User: The target is the Arabidopsis thaliana BTB/POZ domain-containing protein At1g01640, and the binder is a nanobody.

Target sequence: MTEAEQKAAFLGGLVVSFKEQMHTDVLVKPGEEAPPIPTHKAVLAARSKVFRNMLDSDECKTSPEESITLPDLSHDELKSLLEFLYSGNLKAPYNQYRSLYLAADKYDISYLQDVCRNHFIASLSSRNVLDILELASIPCDTILKDAAINHIVKHMEEVVVPMKYETFVQRNPDLSVEITRAYLRETKAKAKDHGAPLNGNTRPRIW

Starting nanobody: QVQLVESGGALVQPGGSLRLSCAASGFTFSDYAMRWYRQAPGKEREWVAGISSSGSYISYEDSVKGRFTISRDDARNTVYLQMNSLKPEDTAVYYCAAKSYFGRYDYWGQGTQVTVSS

The two are predicted to dock like this:
């Protein structure tokens, strides 16, 4: 067994304490009517300064069961989040990743956001890239945003010809300007490198 | 009632500096990403800078990188835009906005005028 495997097995005891509810000292409630999840304050506070502040609040300390509420998450999403705080491994259905990505920024859990971001980058396609760009814009995540814009620029016709793009522009006129400027920079860079025409078949001119 | 009130807009000379403030009330400021936008006469409103609710992620439009700095003070419910090395092209009405994470309402201020002219 490698040292990395031995360390992972050692840390696995923390996950067992969560799953078996050993010596929990706080309840975490989702945004819906569902059972609260017994959790450890030390883990919450260690992983998030936002959770640390929530645990120190009068609302938490004066509640009958000493609890905090994460109102934007479903029970299943909350369970996935909490398991991640103990294990560092995200084992969630892909339909939870949007909510977990946003929660990671809201609650300042940078490693969870990195895991979700890497998933979105790996899954980029012309069908989903506009949705991913909208998502990345909420926390101003320049890594995911730049990856999405780069994909759009490289696949401009596939992305901008369908009607979905018109709806996207109506919701996001500022992002559409960013896309156009990025395309222009790429077109100028290609023309400078190769003498290629600036007006290829890869973008509409908006300005 | 929700309010975002920008202040600090002024007439400045090229190369000058200016600090904009946006005071928020009527909502939980720490739950929102904050952004600055600007709109020059006859042009579309464009994004300038953004800061996540935690303050951990900060981003800028390319033309302002290295000149503008966004920050937030959650104790004062205020977001700032420090603008240095101002150019005539920066002349615009500057708006702050509060961006919802989970599909709730976004909020906008009324704007403050920045004019960069000799």

Where is the site?

Advisor: It spans target helices bearing Leu102, Asp105, Lys106, Ile138 and Arg181, and loops bearing Asp72, Asp108, Pro139 and Cys140. Every structure and binding verdict here is computed rather than measured. Numbering is sequential along each chain, with no antibody scheme.

User: If S52P and K99V are made, would you call the result a stronger or weaker binder?

Advisor: Weaker, by prediction. In CDR2, Ser52 rests against target Pro139, whereas proline only grazes target Asp105. In CDR3, the short Val99 keeps little of lysine's contact with target Ile138. Binder Tyr57 also loses its hydrogen bonds to target Gln113 and Arg117. Either swap could be responsible, and the starting design remains the current lead.

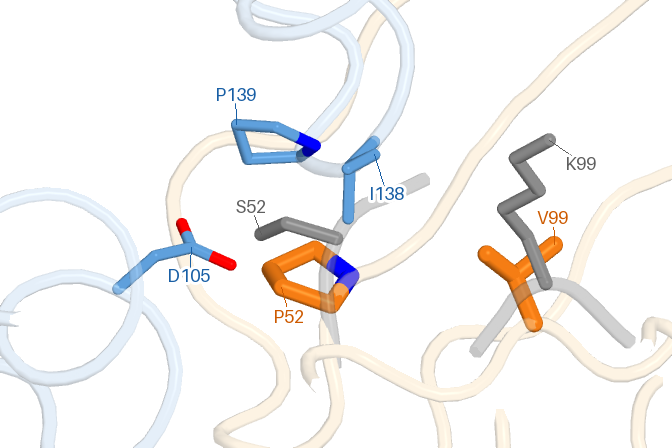
S52P and K99V near target Asp105, Ile138 and Pro139, with old side chains gray, new ones orange and target residues blue. In every panel, a dashed line is a polar contact in that particular model; some don't hold up in repeat predictions, and the text doesn't count them.

User: Do Y57T and F102Y make this a better binder?

Advisor: Yes, they are predicted to. In CDR2, Thr57 hydrogen-bonds to target Asp105, replacing tyrosine's bonds to Gln113 and Arg117. In CDR3, Tyr102 keeps the ring against target Asp72, Ser99 and Leu102 and adds hydrogen bonds to the backbone of Ser99 and Ala103. Neither swap can be credited alone, and both carry forward into the current lead.

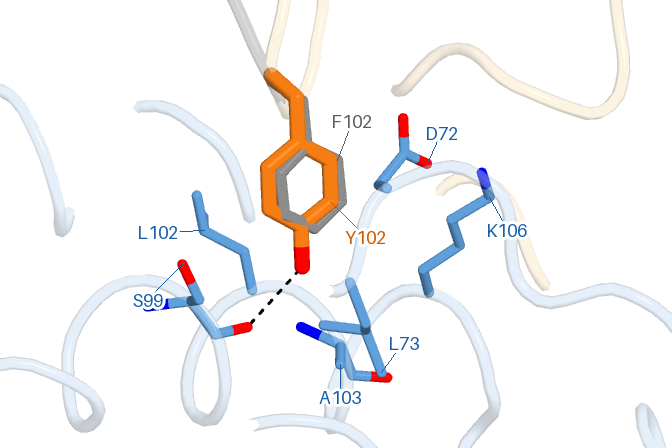
F102Y among target Asp72, Ser99, Leu102 and Ala103.

User: What does R104G do to the strength of the complex?

Advisor: It probably weakens the modelled complex. Neither arginine nor glycine makes lasting contact with the target from this CDR3 position, so the contacts offer no explanation. The current lead keeps Arg104.

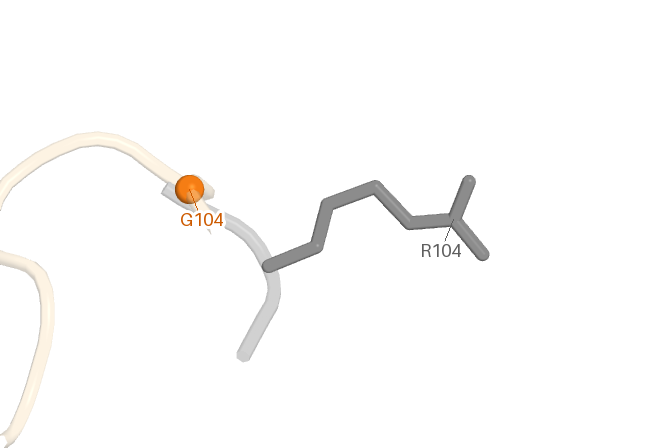
R104G, with no target residue close enough to draw.

User: Describe how the R35L variant binds compared with the current lead.

Advisor: It is expected to bind more weakly. Arg35 in CDR1 hydrogen-bonds to the target backbone at Ser137 and Ile138. Leucine retains the contact with target Cys140, but its side chain cannot donate hydrogen bonds, a likely reason for the loss. New bonds from binder Ser52 and Ser54 to target Asp105 apparently fail to compensate, and Arg35 stays.

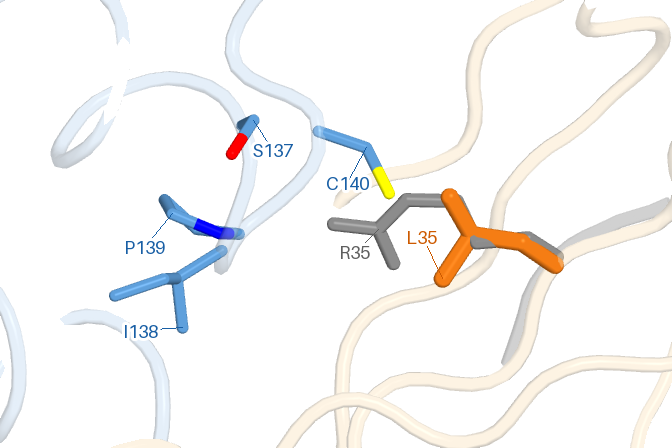
R35L beside target Ser137, Ile138, Pro139 and Cys140.

User: What's the binding verdict on S52N, S53P and Y102F?

Advisor: Indifferent: no real predicted change. Binder Asn52 gains hydrogen bonds to target Asp105, while Pro53 only brushes target Asp105 and Lys106. Binder Phe102 keeps the ring contacts but gives up tyrosine's hydrogen bonds. These effects may cancel or each be small, and the current lead stands.

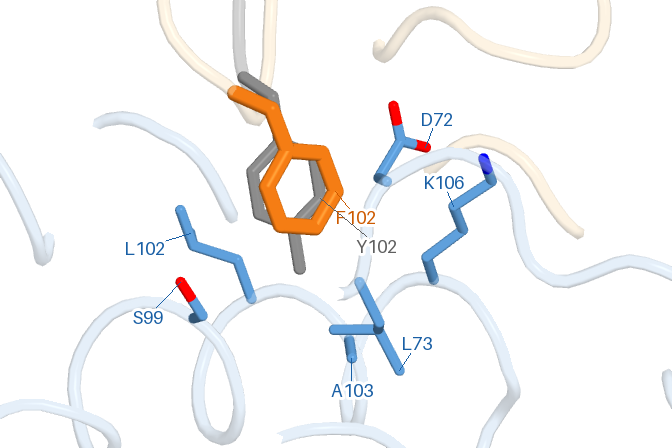
Y102F with target Asp72, Ser99, Leu102 and Ala103.

User: With A33S, Y102F and Y105F, is the result a stronger or weaker binder?

Advisor: Neither; computed binding is comparable to before. In CDR1, Ala33 lightly touches target Ile138, and serine hydrogen-bonds to that residue's backbone. Binder Arg35 loses its own bond there, so one donor may simply replace another. Phe102 again keeps its packing, and binder position 105 has no stable contact with either ring. None of these swaps is kept.

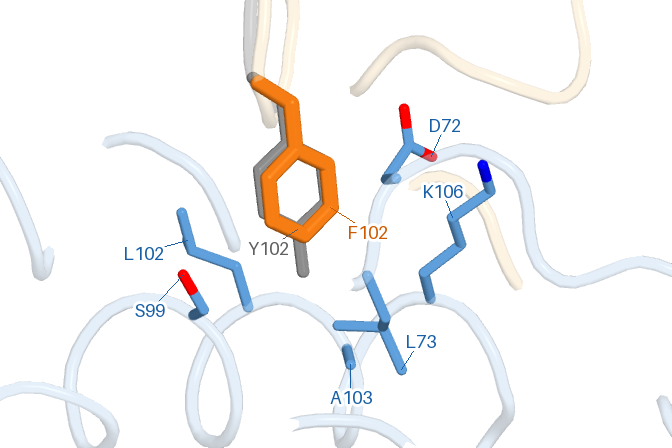
Y102F near target Ser99, Leu102, Ala103 and Lys106.

User: Does A33V make this a better binder?

Advisor: Yes, according to the prediction. Alanine only skims target Ile138, while valine skims Pro139 too. A larger nonpolar side chain may fill the space beside these hydrophobic residues better, though such light contacts make that tentative. Val33 joins the current lead.

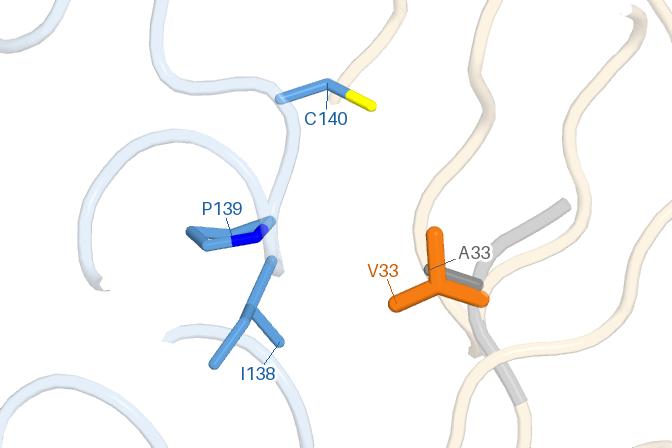
A33V beside target Ile138, Pro139 and Cys140.

User: What do Y102F, G103E and R104G do to the strength of the complex?

Advisor: Nothing notable in the model. Binder Phe102 stays seated without tyrosine's hydrogen bonds, and position 104 still has no settled partner. Glu103 puts a negative charge near target Asp72, where glycine makes no regular contact. Like charges repel, but no net penalty shows in this combination. The current lead is unchanged.

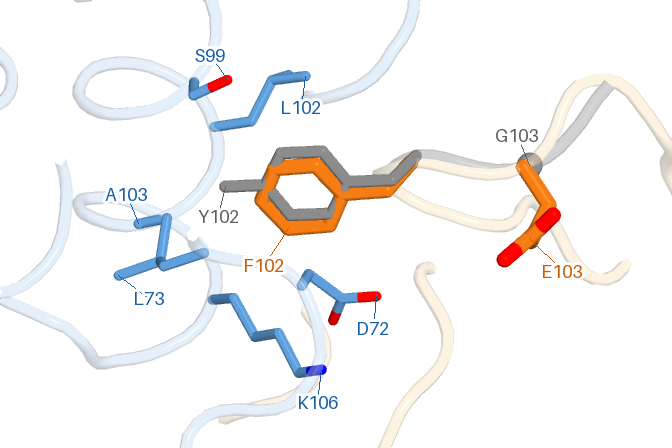
Y102F and G103E near target Asp72, Ser99 and Leu102.

User: How does the variant with V33S, S56N and Y102F bind compared with the current lead?

Advisor: Its predicted binding is weaker. Ser33 trades valine's light nonpolar contacts for a hydrogen bond to the backbone of target Ile138. In CDR2, Ser56 hydrogen-bonds to target Lys49 and Asp108, while asparagine holds only Asp108. Phe102 again sheds the hydroxyl's bonds. Losing valine or the Lys49 bond could matter, but the effects are not separated, and the variant is dropped.

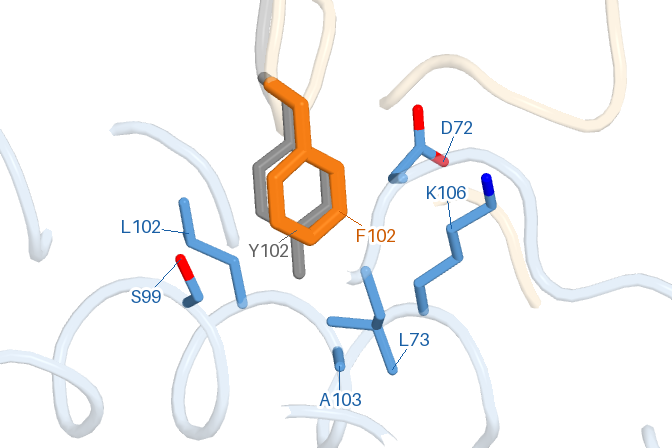
Y102F amid target Asp72, Leu73, Ser99 and Leu102.

User: What's the binding verdict on Y102F alone?

Advisor: Favorable: slightly stronger predicted binding. The ring still lies against target Asp72, Ser99 and Leu102, and now against Ala103, while the hydrogen bonds to the backbone disappear. Those bonds may not repay the cost of stripping water from the hydroxyl. The current lead takes back the original Phe102.

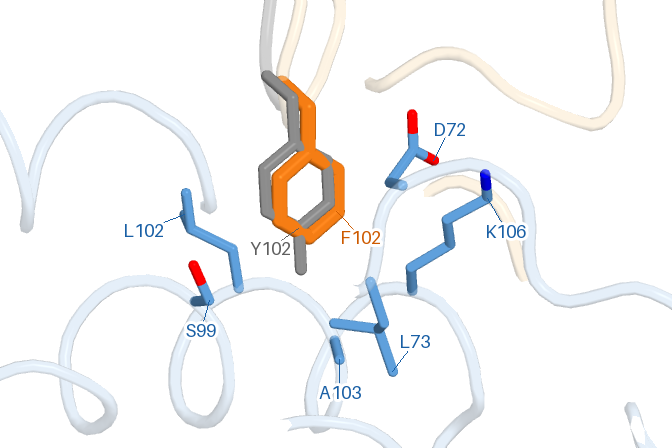
Y102F beside target Asp72, Ser99, Leu102 and Ala103.

User: If R104H and Y105F are made, is the binder stronger or weaker?

Advisor: Slightly weaker, as computed. Neither CDR3 position engages the target consistently before or after, so the contacts leave this unexplained. Neither swap carries forward.

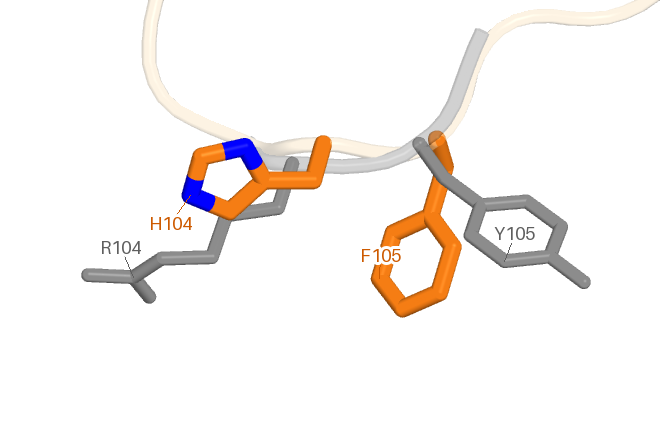
R104H and Y105F, with no target residue near enough to show.

User: Do S52K and S53Y make this a better binder?

Advisor: No, a far worse one by prediction. Ser52 hardly meets target Asp105, whereas lysine forms a salt bridge with it. Tyr53 leans on target Val50 and Lys106, replacing serine's hydrogen bond to the Lys106 backbone. However, binder Ser56 and Thr57 lose their bonds to target Asp108 and Asp105, and framework Glu44 comes near the like-charged target Asp174. The bulkier pair may displace CDR2, costing more than it gains. Both serines stay.

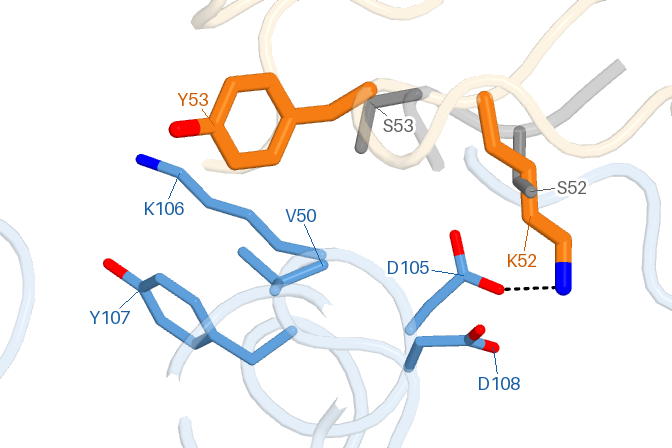
S52K and S53Y near target Val50, Asp105, Lys106 and Asp108.

User: What do V33S, S59T and Y105F do to the strength of the complex?

Advisor: They are predicted to weaken it greatly. In CDR2, Ser59 hydrogen-bonds to the backbone of target Cys140; threonine loses that bond and sits against Cys140 and Thr142. Ser33 again replaces valine's light touch on target Ile138 with a backbone hydrogen bond, and binder position 105 remains unengaged. The swaps at 33 and 59 are the likelier causes, though neither is isolated. The current lead holds.

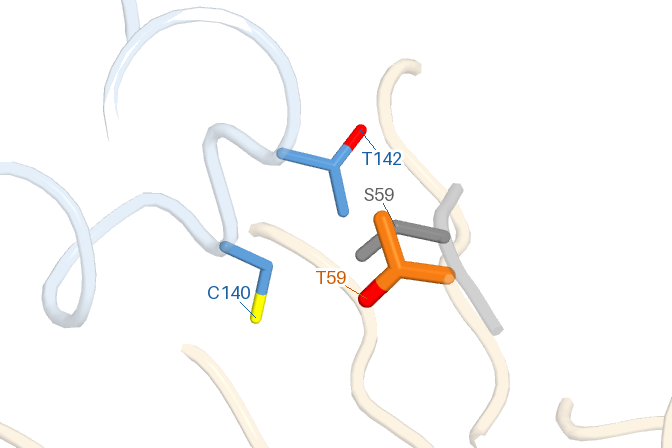
S59T beside target Cys140 and Thr142.

User: Describe how the variant with G103S, R104G and Y105F binds compared with the current lead.

Advisor: It is expected to bind about as well. None of these CDR3 positions holds a persistent target contact before or after, which fits the lack of change. The swaps are not kept.

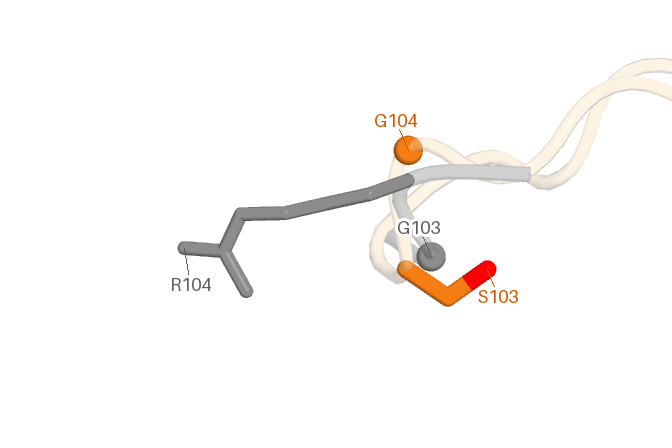
G103S and R104G, with no target residue within drawing range.

User: Which design is best overall, and what does this target want from a binder?

Advisor: The best carries A33V and Y57T, and is predicted to bind far better than the start, with a confidently modelled interface.

Final nanobody: QVQLVESGGALVQPGGSLRLSCAASGFTFSDYVMRWYRQAPGKEREWVAGISSSGSTISYEDSVKGRFTISRDDARNTVYLQMNSLKPEDTAVYYCAAKSYFGRYDYWGQGTQVTVSS

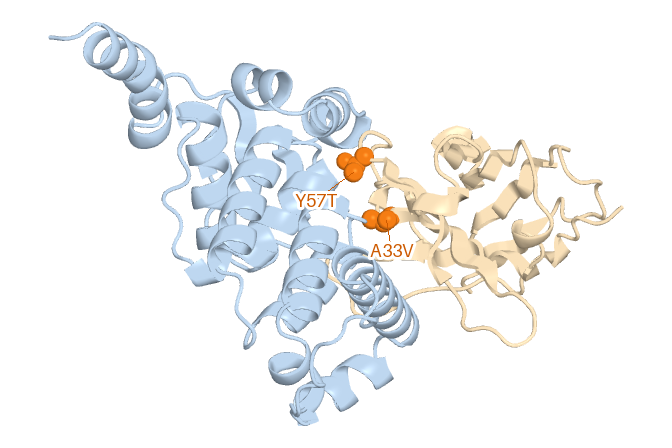
The whole final complex, with the target pale blue, the binder pale orange and the A33V and Y57T side chains as orange spheres.

The predictions favor small polar residues in CDR2. Binder Ser53, Ser56 and Thr57 hydrogen-bond across the target's charged patch of Lys49, Asp105, Lys106 and Asp108, and Ser59 reaches the backbone of target Cys140. Thr57 arrives alongside another swap, so its own benefit is inferred.

Around target Ser137 to Cys140, they favor binder Arg35 as a donor to the backbone and a compact nonpolar valine at 33, with Lys99 against target Ile138. The binder's aromatic Tyr101 and Phe102 cover the helix around target Leu102, with phenylalanine slightly preferred to tyrosine at binder position 102. Framework Glu46 adds a salt bridge to target Arg181.

They disfavor leucine at binder position 35, the bulky pair at 52 and 53, Pro52 with Val99, and the combinations that replace Val33 with serine. Swaps at binder positions 103 to 105 bring no predicted gain. An added hydrogen bond or salt bridge is best weighed against the contacts that its neighbors lose.